Mutating a minibinder against a Bacteroidota NUDIX domain protein

The site on this NUDIX domain-containing protein from Bacteroidota posed a mixed chemical problem. Its strands carried acidic side chains among aliphatic and aromatic ones, so a binder had to cover greasy surface without stripping water from carboxylates and leaving them unpartnered.

Target sequence: MNNVLVKFHNEAPEPGVNLLYSVIAARYNGLWIFVRHQDSDTWELPAGHIEPGETPYEAACRELEEETGATDYVIDEVSVYSVTTQEATRYGVLFFAEIYGMGDFYDKSEVKEILTSETVPVPMTYPEIQPRFFEEVFRYIRK

Starting minibinder, 65 residues: RRFRFIEHSEPEHREENARGALAFARELVEAARRGEPVPERVLEALIRAARRKLSDEEIARVLGV

Folding the sequences together gives this model.
Amino acid sequence: MNNVLVKFHNEAPEPGVNLLYSVIAARYNGLWIFVRHQDSDTWELPAGHIEPGETPYEAACRELEEETGATDYVIDEVSVYSVTTQEATRYGVLFFAEIYGMGDFYDKSEVKEILTSETVPVPMTYPEIQPRFFEEVFRYIRK
Amino acid sequence: RRFRFIEHSEPEHREENARGALAFARELVEAARRGEPVPERVLEALIRAARRKLSDEEIARVLGV
């Protein structure tokens, strides 16, 4: 029984909708990047809250750089998404990035470890959510 | 639909990063030559990244074009 619904939206969200997160499906030399946060045994996409005064794009760049050490990359917005649980519907923005330069990273982030992987998905913190993000990213980059 | 470029590396690393972009672009070109699907927009972006620091002559030589 599925308690989580993930949707992707082609149009601007309705007025009053708060975009809470930027999530980045990122690659380095064609390998997907996953992060493991302190006190977690599972992997997730680089991501974080959009801070006051940031656009989703600005938050995506900040979180990617903070969590992976990326310095030189290309990035594009894939889609606004929503996740509906029994408690609420929450909105974020999904990005794709291809990294070609990495520096010293994440000494000052909550990320404990990063993993690069040829295959998607890997065991994930949000197993009913983040695989759906990869399906959409694969659709986006196939074009 | 268009990629935005972010370049925050120190100047002494930018040529190295451009060469890394070109190396990956070469891998994508080789995959395309084998008939494998490639993300063409990413390939174009990597070539543009390489052009920020490398000559068209070097890029063409590395890509085999």

All structures and outcomes here were computed by a predictive model, not measured. Each round mutated the baseline, meaning the best design up to that point.

1. F3L+A45Q changed binder Phe3, a loop residue lying against target Val74, Ile75, Asp76 and Phe96, and binder Ala45, which met Val74 from the second helix. The variant's predicted grip on the target was far looser than before. Leu3 kept only Val74 and Asp76, Gln45 still touched Val74, and binder His8 lost its backbone hydrogen bond to target Asp72. Leucine may have been too small for the patch, though the glutamine could also have contributed.

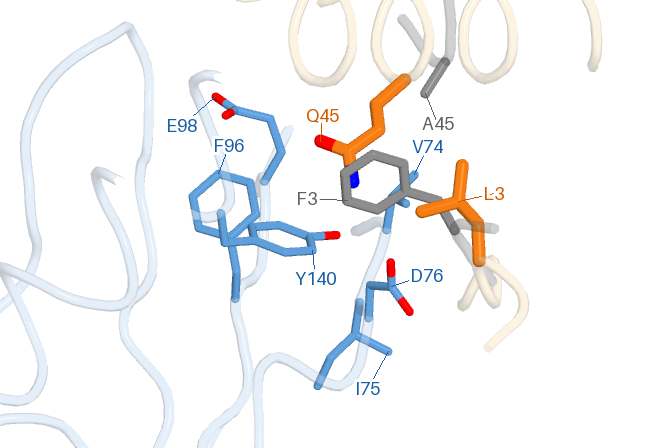
F3L+A45Q near target Val74, Ile75, Asp76 and Phe96, with old side chains gray, new ones orange and target residues blue. Each close-up shows one of several predicted models, with close polar atoms joined by dashes; a bond that most other predictions lack is treated as absent in the text.

2. E7Y+E10D replaced binder Glu7, a strand residue resting against the like-charged target Asp72, and binder Glu10, a loop residue with no lasting contact. What the pair produced in the model was much weaker binding. The binder could no longer be placed reliably. Removing an apparent charge repulsion was evidently not enough, and the contacts did not reveal which mutation did the harm.

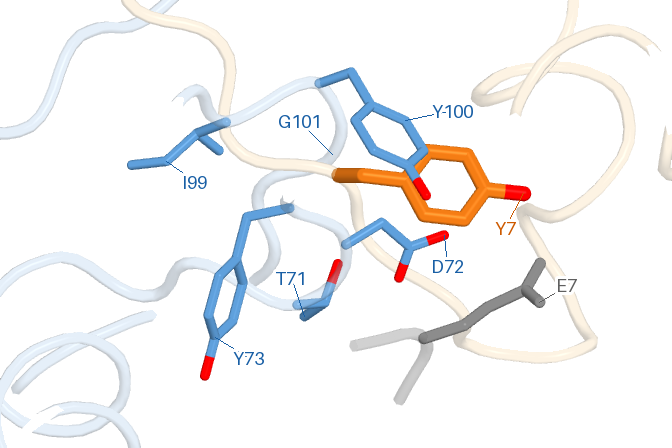
E7Y, overlaid on the baseline pose, near target Thr71, Asp72 and Tyr100.

3. H8Y+R41T altered binder His8, a loop residue that hydrogen-bonded to target Glu65 and, through its backbone, to Thr71 and Asp72. It also replaced second-helix Arg41, which leaned on target Tyr140 and bonded to its backbone. With both, predicted binding came out far weaker than for the baseline. Tyr8 kept Thr71 but lost the Glu65 and Asp72 bonds. Thr41 engaged target Tyr140 and Ile141, while binder Arg1 reached Tyr140 and binder Leu46 reached target Glu98. These gains may have failed to repay the losses at position 8.

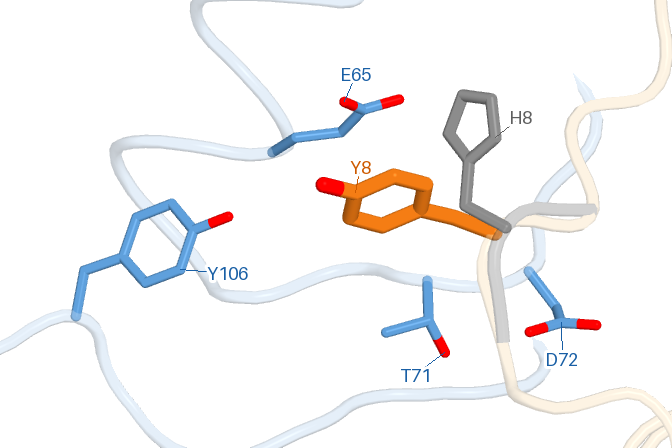
H8Y beside target Glu65, Thr71 and Asp72.

4. F3S put a small hydroxyl side chain in place of the binder ring that covered target Val74, Ile75, Asp76 and Phe96. It made computed binding much weaker, and no dependable pose emerged. As a single mutation, it suggested that the broad nonpolar face of Phe3 helped anchor the binder.

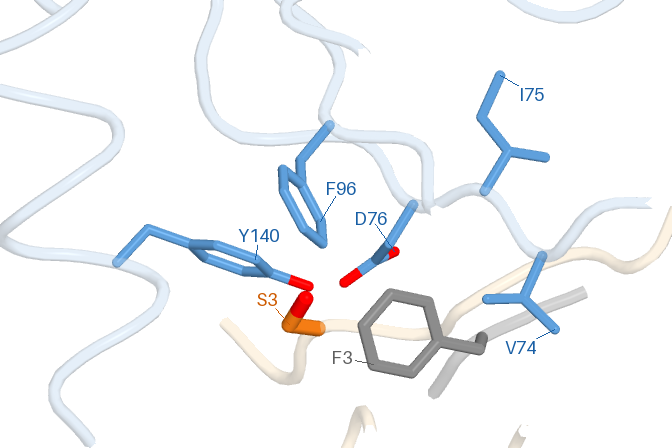
F3S, superimposed on the baseline pose, near target Val74, Ile75, Asp76 and Phe96.

5. H8Q exchanged the binder histidine that bonded to target Glu65, Thr71 and Asp72 and also rested on Thr71. Per the model, it probably left affinity about the same. Gln8 kept those hydrogen bonds and gave up only the packing against Thr71. An amide can donate a hydrogen bond at much the same reach as an imidazole, so bonding seemed to matter more than the ring. The baseline retained histidine.

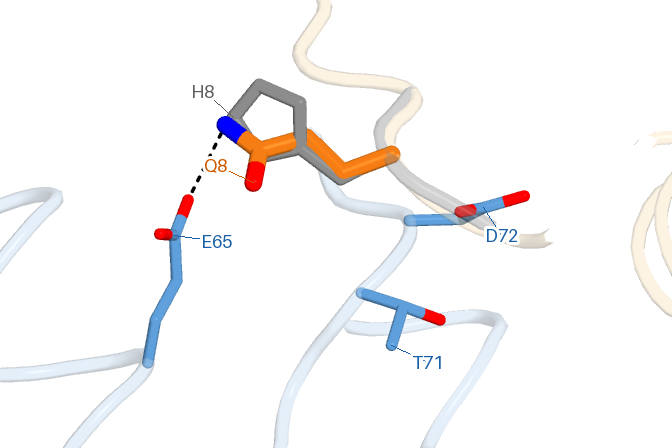
H8Q with target Glu65, Thr71 and Asp72.

6. F3I+A45G changed binder Phe3, on the target patch around Val74 and Phe96, and removed the methyl group with which binder Ala45 touched Val74. On the prediction, I called it a heavy loser for binding. The model found no convincing placement. Isoleucine probably could not cover what the ring had, and glycine may have loosened the helix, but the effects were not separable.

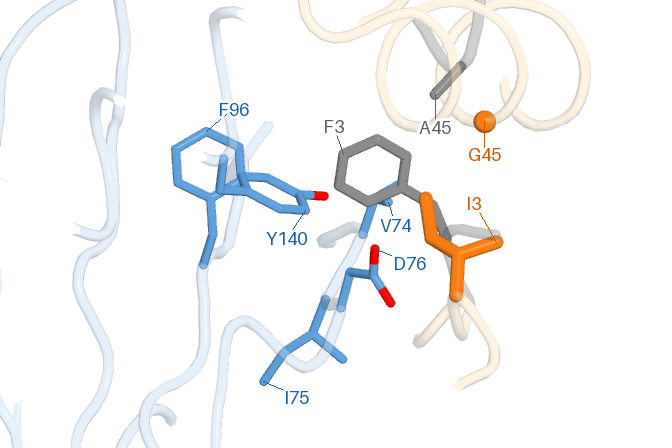
F3I+A45G near target Val74, Asp76 and Phe96.

7. S9P replaced binder Ser9, a loop residue that hydrogen-bonded to target Asp72 through both backbone and side chain. The variant's modelled grip was far looser than before, and its pose was uncertain. Proline has neither a backbone NH nor a hydroxyl, so it likely deprived the carboxylate of both donors.

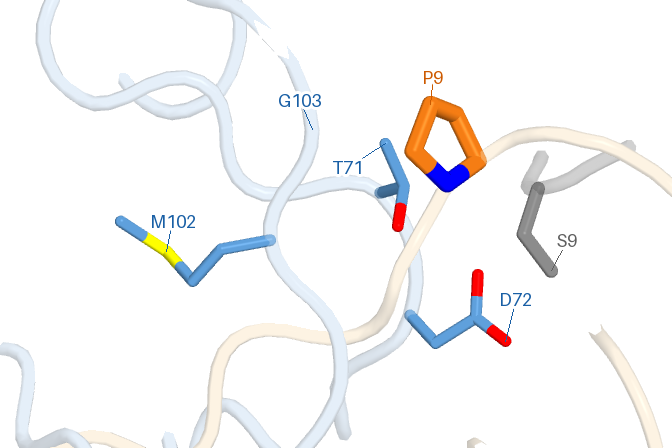
S9P, laid onto the baseline pose, beside target Thr71 and Asp72.

8. F5S+A45M changed two binder residues in contact with target Val74, Phe5 on the strand and Ala45 on the second helix. What this produced was weaker predicted binding. The binder adopted a different pose, in which Ser5 had no persistent contact and Met45 spread across target Val74, Ile75, Asp76 and Phe96. Binder Phe3 had occupied that patch in the baseline, so methionine may have competed with it, although losing the Phe5 ring was also a plausible cause.

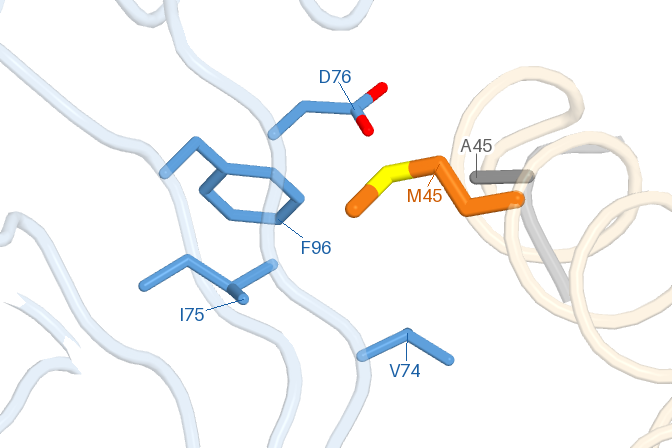
A45M near target Val74, Ile75, Asp76 and Phe96, with the old binder laid onto the new pose.

9. R4G+S9D altered binder Arg4, a strand residue that lay on target Tyr57 and paired backbones with target Ile75, along with binder Ser9, the partner of target Asp72. With these, computed binding came out far weaker than for the baseline. No trustworthy pose remained. Glycine could have made the strand too flexible, and aspartate could have repelled Asp72.

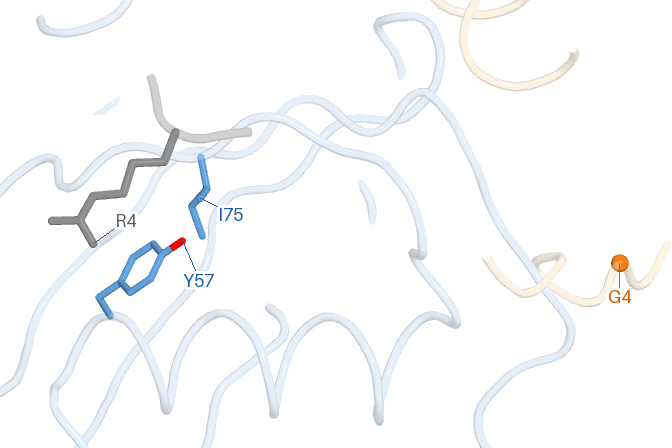
R4G, overlaid on the baseline pose, near target Tyr57 and Ile75.

10. E7D shortened the acidic binder side chain resting on target Asp72. It made predicted binding much weaker, leaving the placement unresolved. Since the charge was unchanged, geometry was the likelier cause: aspartate holds its carboxylate nearer the backbone, offers less packing surface and suits strands poorly.

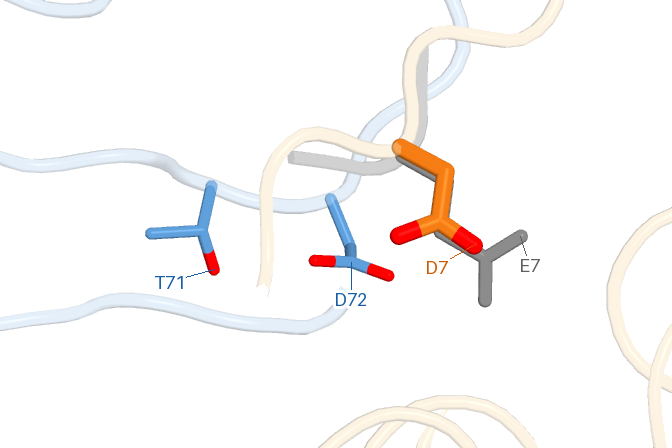
E7D beside target Thr71 and Asp72.

11. S9E put a carboxylate where the binder's serine hydroxyl had bonded to target Asp72. Per the model, it probably lowered affinity sharply. There was no reliable pose to inspect. Like proline and aspartate, glutamate lacks a side-chain donor for Asp72, and it presumably added repulsion too.

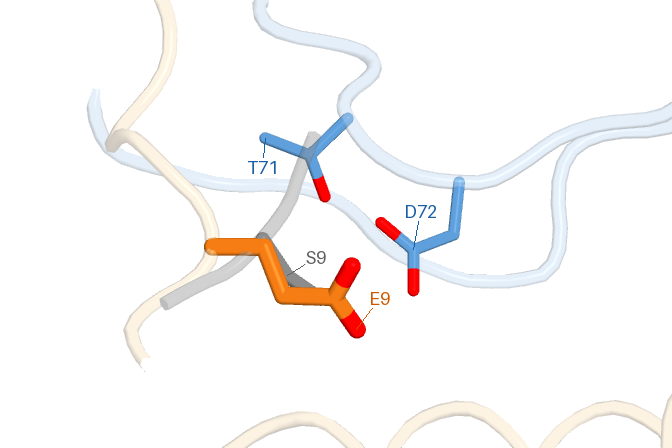
S9E, superimposed on the baseline pose, with target Thr71 and Asp72.

12. R1Y replaced the binder's first residue, a loop arginine that only grazed target Asp76 and Tyr140. I called it a heavy loser for predicted binding. Tyr1 found no stable partner, and binder Ala45 lost touch with target Val74. Positive charge near Asp76 may have been useful, but the contacts did not explain so large a drop.

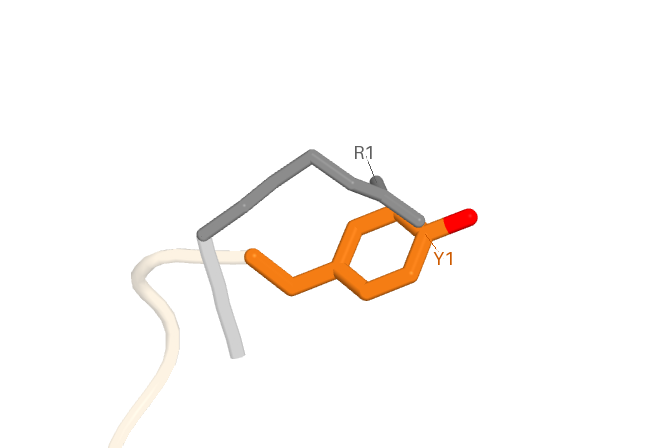
R1Y, with the old binder laid onto the new pose and no target residue near enough to draw.

13. V42A trimmed binder Val42, which sat against target Phe96 and Glu98 from the second helix. The variant's computed grip was far looser than before. Ala42 reached neither consistently, suggesting that valine's branches had filled space a lone methyl could not.

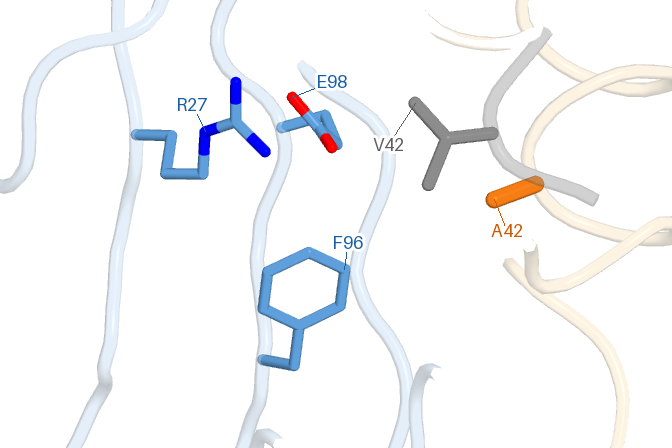
V42A near target Arg27, Phe96 and Glu98.

14. I6V shortened binder Ile6, a strand residue that touched target Cys61 and Tyr73 and paired backbones with Tyr73. What it produced was weaker modelled binding. Val6 kept Tyr73 but lost Cys61. Elsewhere, binder His8 settled against target Glu65 and binder Arg41 engaged target Ile141, while binder Phe3 and first-helix Asn17 lost packing against target Ile75 and Asp72, respectively. The cost may have come from the shorter reach or from these wider shifts.

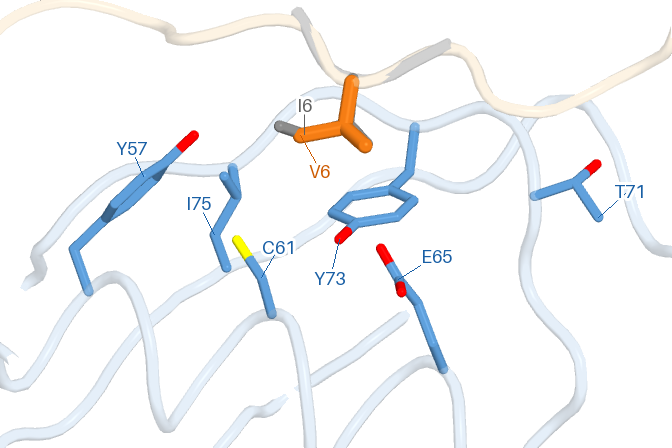
I6V among target Tyr57, Cys61 and Tyr73.

15. F5L swapped the binder strand's aromatic contact with target Val74 for a smaller aliphatic side chain. With F5L, predicted binding came out stronger than for the baseline. Leu5 lay against target Tyr100 instead, and binder His8 shifted its packing from target Thr71 to Glu65. Leucine perhaps fitted this space more easily while keeping it nonpolar. The mutation was carried forward.

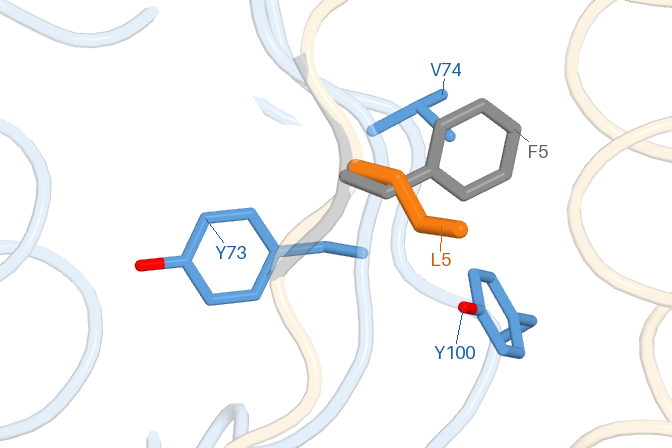
F5L near target Tyr73, Val74 and Tyr100.

16. I6V+F24R, made on the F5L baseline, changed binder Ile6, against target Cys61 and Tyr73, and binder Phe24, which met target Asn29, Gly30 and Glu98 from the first helix. The pair made computed binding stronger. Val6 again lost Cys61, while Arg24 formed a salt bridge with Glu98 despite the nearby positive charge of target Arg27. Binder Leu5 moved from target Tyr100 to Val74, and binder Arg41 lost its bond to the target Tyr140 backbone. Given round 14, the salt bridge was a plausible source of the gain, but F24R was never tried alone and valine might have behaved differently beside Leu5. Both mutations joined the baseline.

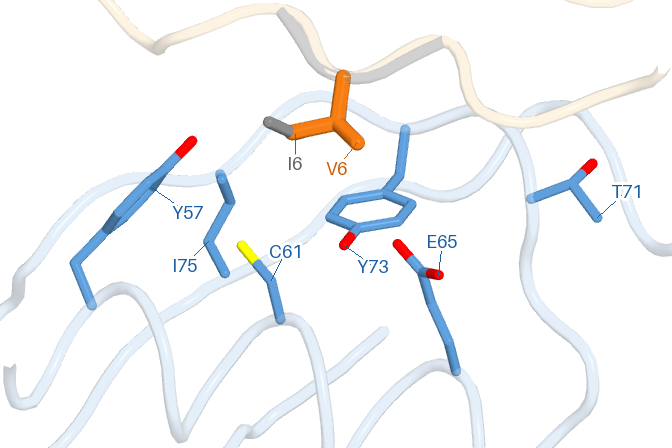
I6V with target Cys61, Glu65 and Tyr73.

17. L5I+L46K changed binder Leu5, on target Val74, and binder Leu46, which by then touched target Glu98 from the second helix. Per the model, the pair probably lowered affinity greatly. No pose could be assigned with confidence. Isoleucine's branching next to the backbone may have fitted badly, or lysine may have disturbed the pairing of binder Arg24 with Glu98. Neither was kept.

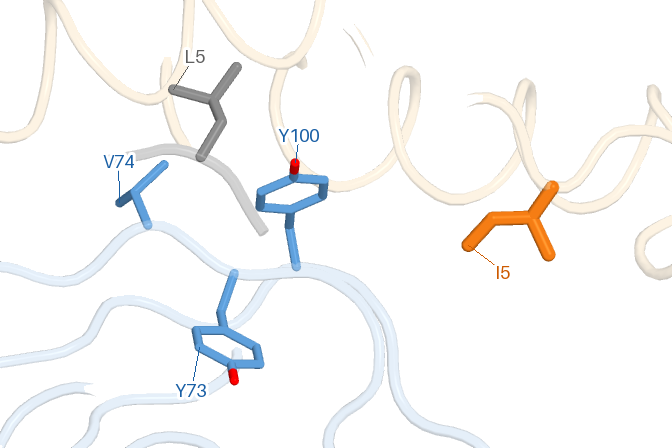
L5I, laid onto the baseline pose, near target Tyr73, Val74 and Tyr100.

The best design overall was that of round 16, carrying F5L+I6V+F24R. It was predicted to bind better than the start, and its interface was modelled with confidence.

Final sequence: RRFRLVEHSEPEHREENARGALARARELVEAARRGEPVPERVLEALIRAARRKLSDEEIARVLGV

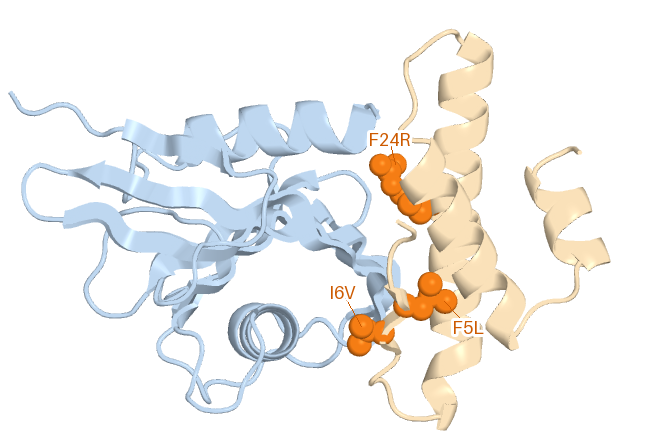
The whole final complex, with the target pale blue, the binder pale orange and the side chains that differ from the start as orange spheres.

The predictions favored a binder whose positions 4, 6 and 8 paired backbones with target Ile75, Tyr73 and Thr71, supported by closely sized nonpolar side chains. On the binder, these were phenylalanine at 3 over target Val74 and Phe96, leucine at 5, and valine rather than alanine at 42. Alanine at 45 was the safest choice, although its replacements came only in pairs. Position 6 depended on context: isoleucine beat valine in the starting design, yet the best design carried valine.

Around the target's acids, the predictions favored hydrogen-bond donors: binder histidine or glutamine at 8 for Glu65, serine at 9 for Asp72 and, more tentatively, arginine at 24 for Glu98. They argued against shrinking binder Phe3 or Val42, placing proline or an acid at 9, shortening Glu7, or trading Arg1 for tyrosine. Those last two cases showed that neither an apparent charge clash nor a faint contact made a position safe to change.